Substitutions in a minibinder against a psyllid Krueppel-like protein

The binder covers a surface of helices and loops on its target, a Krueppel-like protein from Psyllidae. This surface mixes aromatic, aliphatic and polar side chains. All structures and binding effects described here are computed, and none is measured.

Target sequence: MKFSSTDNYCQFCQQLLPVDYYDLLEHCKNCQGTGYRDRSHKYMCVACSYFSHKRDNMRVHLRIHTGEKPFKCELCSFKTAQKTHLKTHMLMLHSSEAAV

Starting binder, a 69-residue design with two helices: SDKIRNELYDIVEKNETKAIMIGYLILKEEAKKKGILTDKIAHEILEYLMEKLDAIKWKLFKEIDIILN

A model of the two together, with the target as the first chain:
């Protein structure tokens, strides 16, 4: 899994981001380019202003930047990183149409 | 605590979903009134709302994390 071309580099330290999610999450926690002195309590997103005190929340959030879209519509080419967005897509665009 | 944080996250997720659905219905009706509604435009409206409202959702998650430290 890989970031898009604009998301391959950490916005704070400008280093190439690791592909492995474990290493990426450790970078989000430990990046020295953020300027934060107390990084033991939170993960800072490398590509936007999001942060979280929970590793799992940052892992899910990072899917927005990696381009990973595991949730795919069976009726058209739509795919998304978020299960709730797939459900909404099916409801609003496909539930009133004949399944073909 | 993690329980309260997760409850607030769930509230934000549910409200994002409602906002996407309501915004879609409004913009779809406006496109229909203007005679430009197509299946392609309906898909684009929904995807646009998902993109914009998702950005707001993540900002709100950040604010929740700040409040709860």
């Amino acid at each position: 899994m890989k970031f898009s071309s604009t998301d391959n580099y950490c916005q704070f330290c400008q280093q190439l981001l690791p592909v492995d999610y474990y290493d990426l999450l450790e970078h989000c926690k430990n990046c020295q380019g953020t300027g934060y002195r107390d990084r033991s309590h939170k993960y800072m997103c490398v590509a936007c202003s999001y942060f979280s005190h929970k590793r799992d929340n940052m892992r899910v959030h990072l899917r927005i930047h990696t381009g990973e879209k595991p949730f795919k519509c069976e009726l058209c080419s739509f795919k998304t990183a978020q299960k709730t967005h797939l459900k909404t897509h099916m409801l609003m665009l496909h539930s009133s149409e004949a399944a073909v | 605590s993690d329980k309260i944080r997760n409850e607030l996250y769930d509230i934000v997720e549910k409200n994002e979903t409602k906002a996407i659905m309501i915004g879609y219905l409004i913009l779809k009706e406006e496109a229909k009134k203007k005679g430009i509604l197509t299946d392609k435009i309906a898909h684009e409206i929904l995807e646009y709302l998902m993109e914009k409202l998702d950005a707001i959702k993540w900002k709100l998650f950040k604010e929740i994390d700040i409040i709860l430290n």

Substitutions always refer to the binder, and each mutant is built from and compared with the best design so far.

In the second helix, A42 grazes the target's L93. What does A42K do?

Result: Predicted affinity rises, and K42 is kept. Lysine makes the same marginal contact, so the contacts leave the gain unexplained.

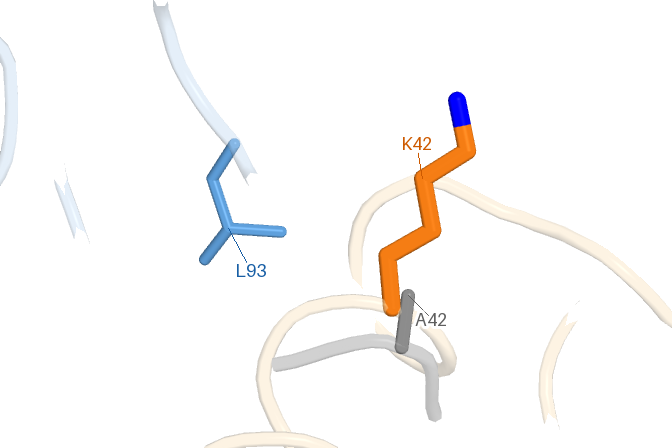
A42K beside the target's L93, with the old side chain gray, the new one orange and target residues blue. Each close-up shows one of several predicted models, with close polar atoms joined by dashes; the text follows the consensus of the predictions, so the two can differ.

Farther along that helix, K62 hydrogen-bonds to the target's S49 and lies against S49 and Y50. How does K62M fare?

Result: The modelled interaction gets much stronger, and M62 is carried forward. Methionine packs against the target's Y50 and F51, whose rings probably suit an uncharged, flexible side chain. Elsewhere, the binder's Y9 reaches target K54, and its W58 and F61 reach target N57, while W58 leaves H61 and I64.

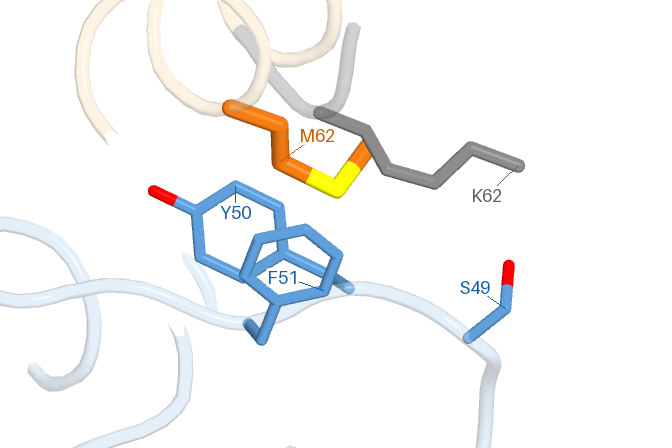
K62M with target residues S49, Y50 and F51.

I11, in the first helix, has no lasting contact with the target. What follows from I11K?

Result: Predicted affinity is essentially unchanged, so I11 stays. Lysine also makes no steady contact, which may explain the tolerance.

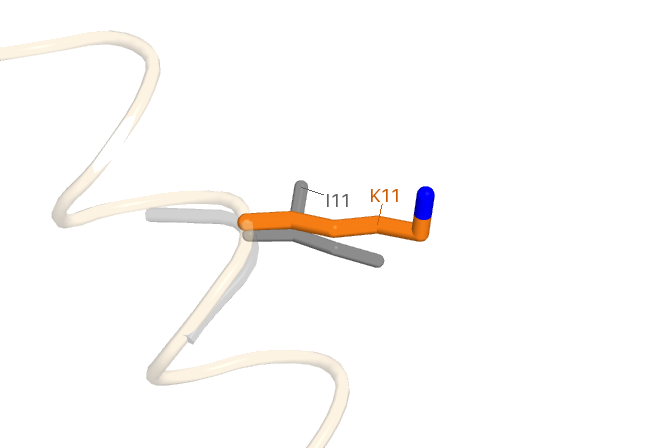
I11K, with no target residue near enough to draw.

I41, in the second helix, likewise makes no steady contact. What about I41V?

Result: The predicted effect is negative, and I41 remains. Valine makes no contact either; its smaller size or lower helix propensity may affect the binder's own fold.

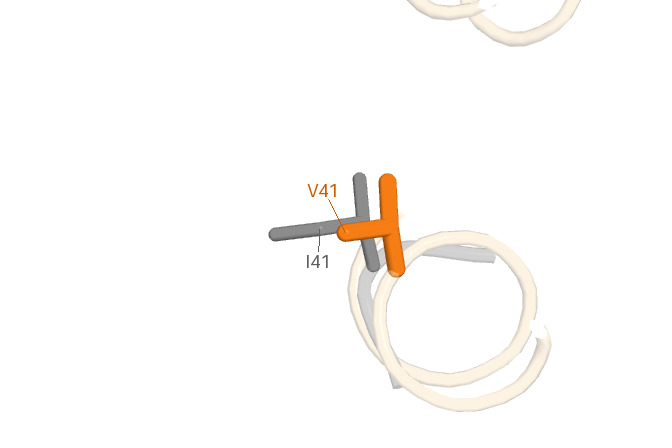
I41V, with no target residue close enough to show.

M50, midway along the second helix, rests against the target's H85, T88 and H89. What happens with M50A?

Result: Predicted affinity falls sharply, so methionine stays. Alanine touches only H85 and is probably too short to fill this site. The binder's distant D65 and N69 also lose contacts.

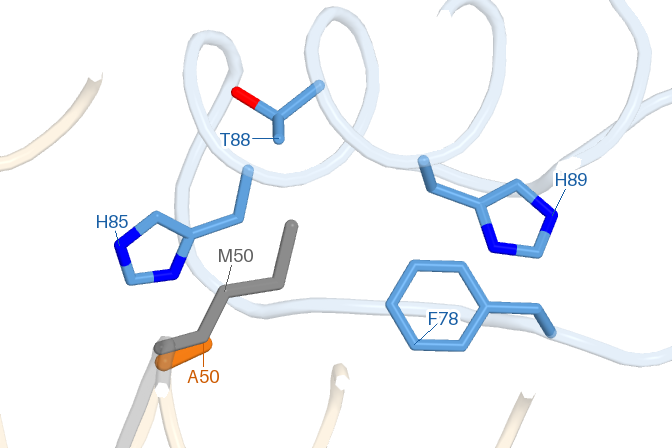
M50A among target residues F78, H85, T88 and H89.

Y24, in the first helix, lies against the target's M92 and L93. In the second, K42 brushes target L93 and A98, and W58 meets target Y50, N57 and V60. How does Y24M/K42F/W58H compare?

Result: The predicted effect is strongly negative, and the mutant is dropped. It cannot be placed reliably on the target. Losing large aromatic side chains may matter, but no single substitution can be blamed.

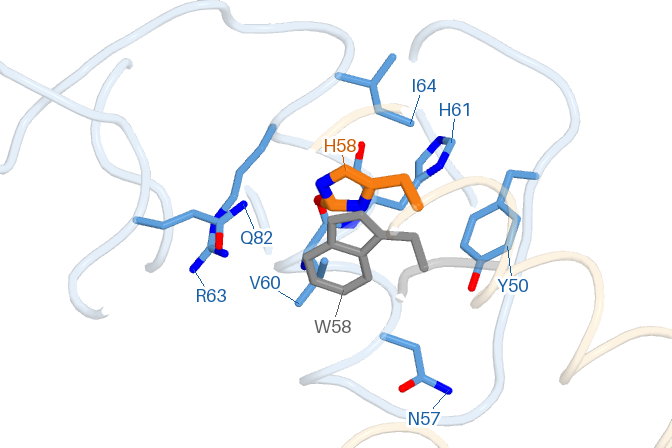
W58H with target residues including Y50, N57, V60 and H61.

What does Y24V do alone, replacing the ring that covers the target's M92 and L93?

Result: The modelled interaction becomes far weaker, and Y24 is retained. Valine touches M92 but not L93, and the binder's L46 loses M92. This hydrophobic patch seems to need a broader side chain.

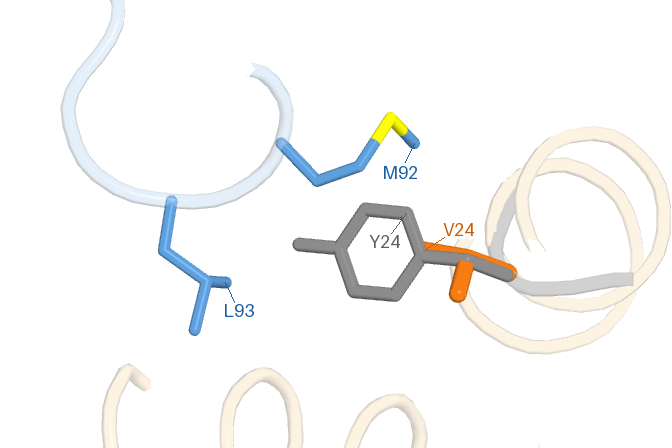
Y24V beside the target's M92 and L93.

W58 spans the target's Y50, N57 and V60. What is the effect of W58V?

Result: There is a large fall in predicted affinity, so tryptophan stays. Valine has no steady contact, and the binder's F61, M62 and D65 each lose some packing. The broad indole ring probably anchors this end of the helix.

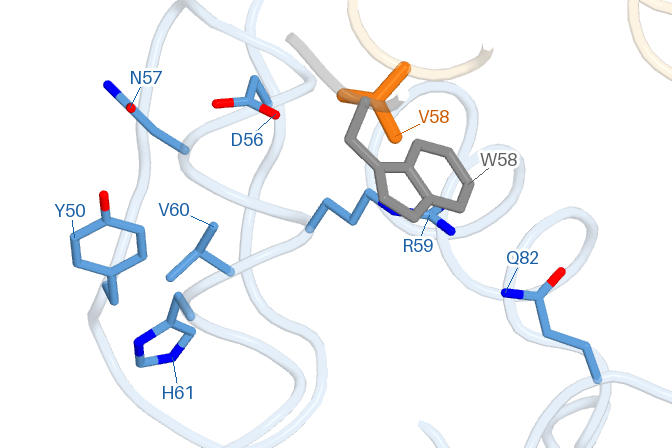
W58V with target residues including Y50, N57, V60 and H61.

E47, in the second helix, leans on the target's F78. What comes of reversing its charge with E47K?

Result: The predicted effect is neutral, and E47 stays. Lysine has no lasting contact with F78, suggesting that this packing contributes little.

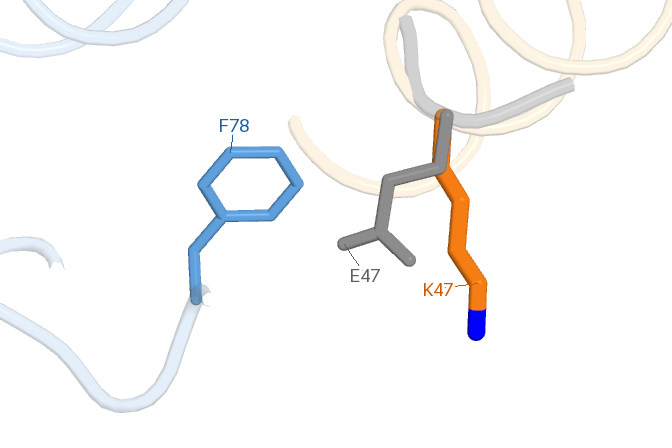
E47K next to the target's F78.

I11 and K14, in the first helix, have no steady target contacts. D54, in the second, hydrogen-bonds to target Q82 and lies against H85. How does I11K/K14E/D54S perform?

Result: The modelled interaction gets stronger, and this mutant becomes the best design so far. Serine keeps the Q82 bond without the H85 packing, K11 and E14 make no steady contacts, and W58 shifts from target N57 to H61. Since I11K alone was neutral, the other substitutions may matter more, but their shares are unknown.

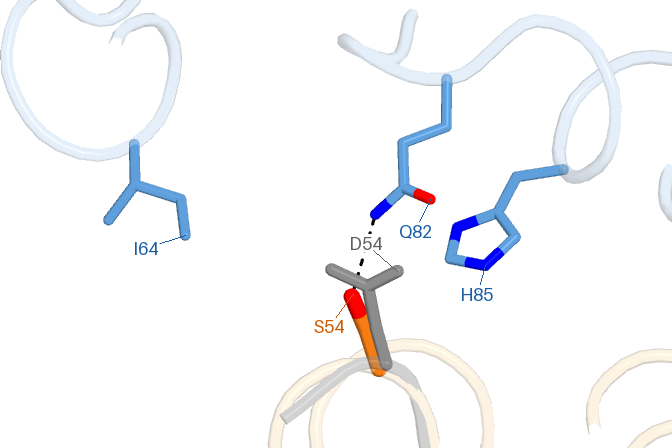
D54S with target residues I64, Q82 and H85.

Along the first helix, D2 skims the target's H53, Y9 rests on its K54, and I20 lightly touches its H85 and T88. What does D2N/Y9F/I20S do?

Result: Predicted affinity drops steeply, and none of these is kept. N2 and F9 make no steady contacts, S20 only grazes T88, and the binder's R5 loses target H53. The first helix may sit less well, though the substitutions cannot be judged separately.

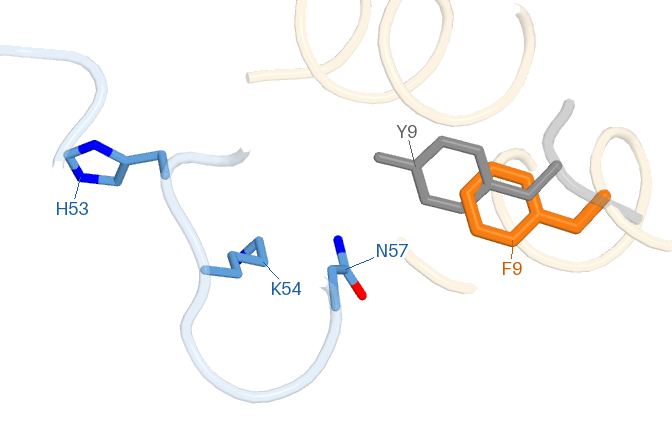
Y9F near target residues H53, K54 and N57.

F61, late in the second helix, packs against the target's N57. What changes with F61R?

Result: The modelled interaction weakens, so F61 remains. Arginine only brushes N57, and W58 moves from target H61 back to N57. A flat, nonpolar ring probably fits here better than a flexible, charged chain.

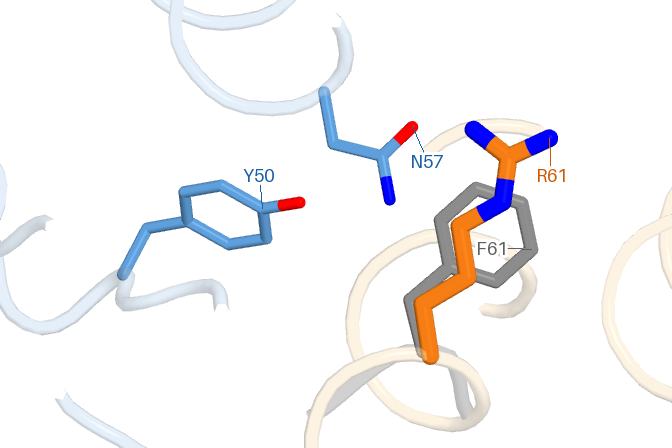
F61R beside the target's Y50 and N57.

I20 makes only light contact with the target's H85 and T88. How does I20K fare?

Result: The effect on predicted binding is large and negative, and I20 is retained. No dependable bound arrangement emerges. Lysine may bring charge into a sheltered spot or disturb the binder's own packing.

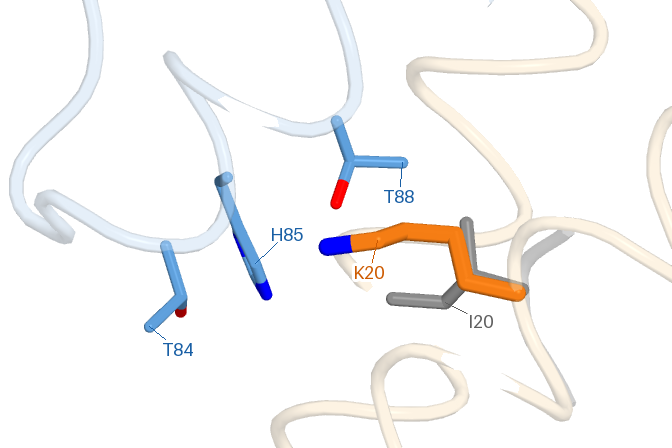
I20K laid onto the earlier design's pose, with target residues T84, H85 and T88.

In the best design so far, which now carries S54, E47 still rests on the target's F78. What does E47K do in this setting?

Result: Predicted affinity holds about level, and glutamate stays. This time lysine does pack against F78, so neither that contact nor the sign of the charge appears decisive.

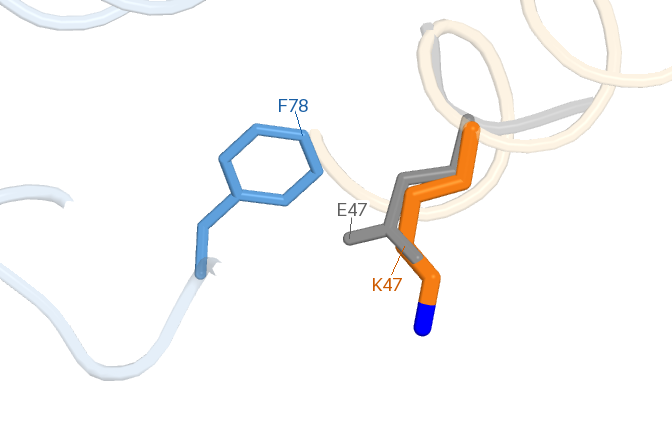
E47K with the target's F78.

In the first helix, N6 hydrogen-bonds to the target's K54, Y9 lies against that lysine, and E16 hydrogen-bonds to target H85. What follows from N6Y/Y9S/E16S?

Result: The modelled interaction is much weaker, and the mutant is set aside. None of the new residues holds a steady contact, and the binder's R5, F61 and D65 lose packing. The original side chains probably help secure the first helix, although their individual roles are unresolved.

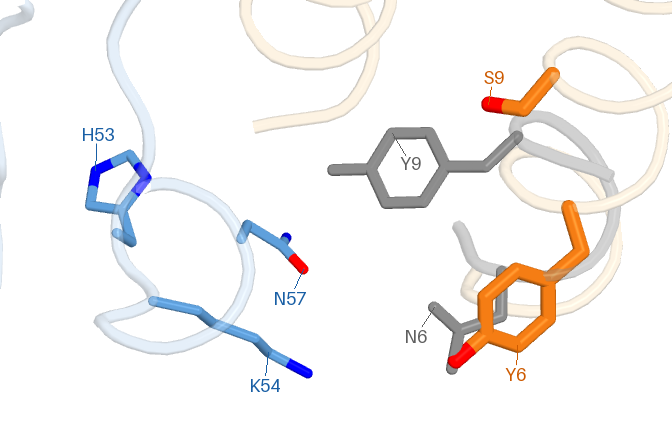
N6Y and Y9S near target residues H53, K54 and N57.

Near the end of the second helix, I66 sits against the target's F51. What happens with I66F?

Result: Predicted affinity falls a long way, so I66 stays. Phenylalanine scarcely meets F51, and the binder's N69 loses its hydrogen bonds to the backbone of target R39 and S40. The larger ring may fit poorly and displace the binder's tip.

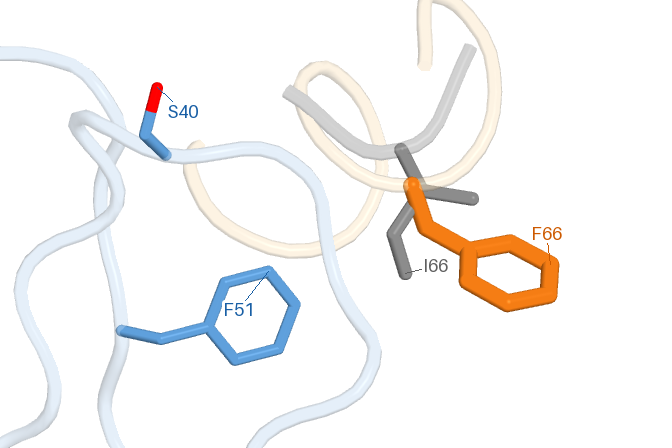
I66F with the target's S40 and F51.

The best design overall is I11K/K14E/A42K/D54S/K62M, with a confidently modelled interface and much higher predicted affinity than the starting binder.

Final sequence: SDKIRNELYDKVEENETKAIMIGYLILKEEAKKKGILTDKIKHEILEYLMEKLSAIKWKLFMEIDIILN

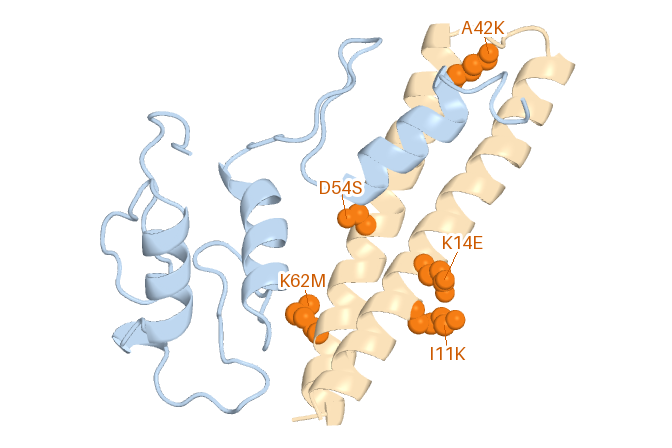
The final complex, with the target pale blue, the binder pale orange and side chains that differ from the start shown as orange spheres.

The predictions favor a binder that covers two largely nonpolar regions of this target. Along the target helix bearing H85, T88, H89, M92 and L93, they favor a broad ring at binder position 24 and a long hydrophobic side chain at 50. Around the target's Y50, F51, N57 and V60, they favor tryptophan at binder position 58, phenylalanine at 61, methionine at 62 and isoleucine at 66.

Polar contacts accompany this packing: binder N6 with target K54, E16 with H85, S54 and K57 with Q82, and N69 with the D38 to S40 loop. None is tested in isolation. Binder positions 11 and 47 tolerate lysine, and 42 prefers it to alanine.

The predictions argue against shrinking binder residues 24, 50 or 58, enlarging 66 to phenylalanine, or introducing lysine at 20 or arginine at 61. They also favor keeping isoleucine at 20 and 41, although these touch the target little or not at all.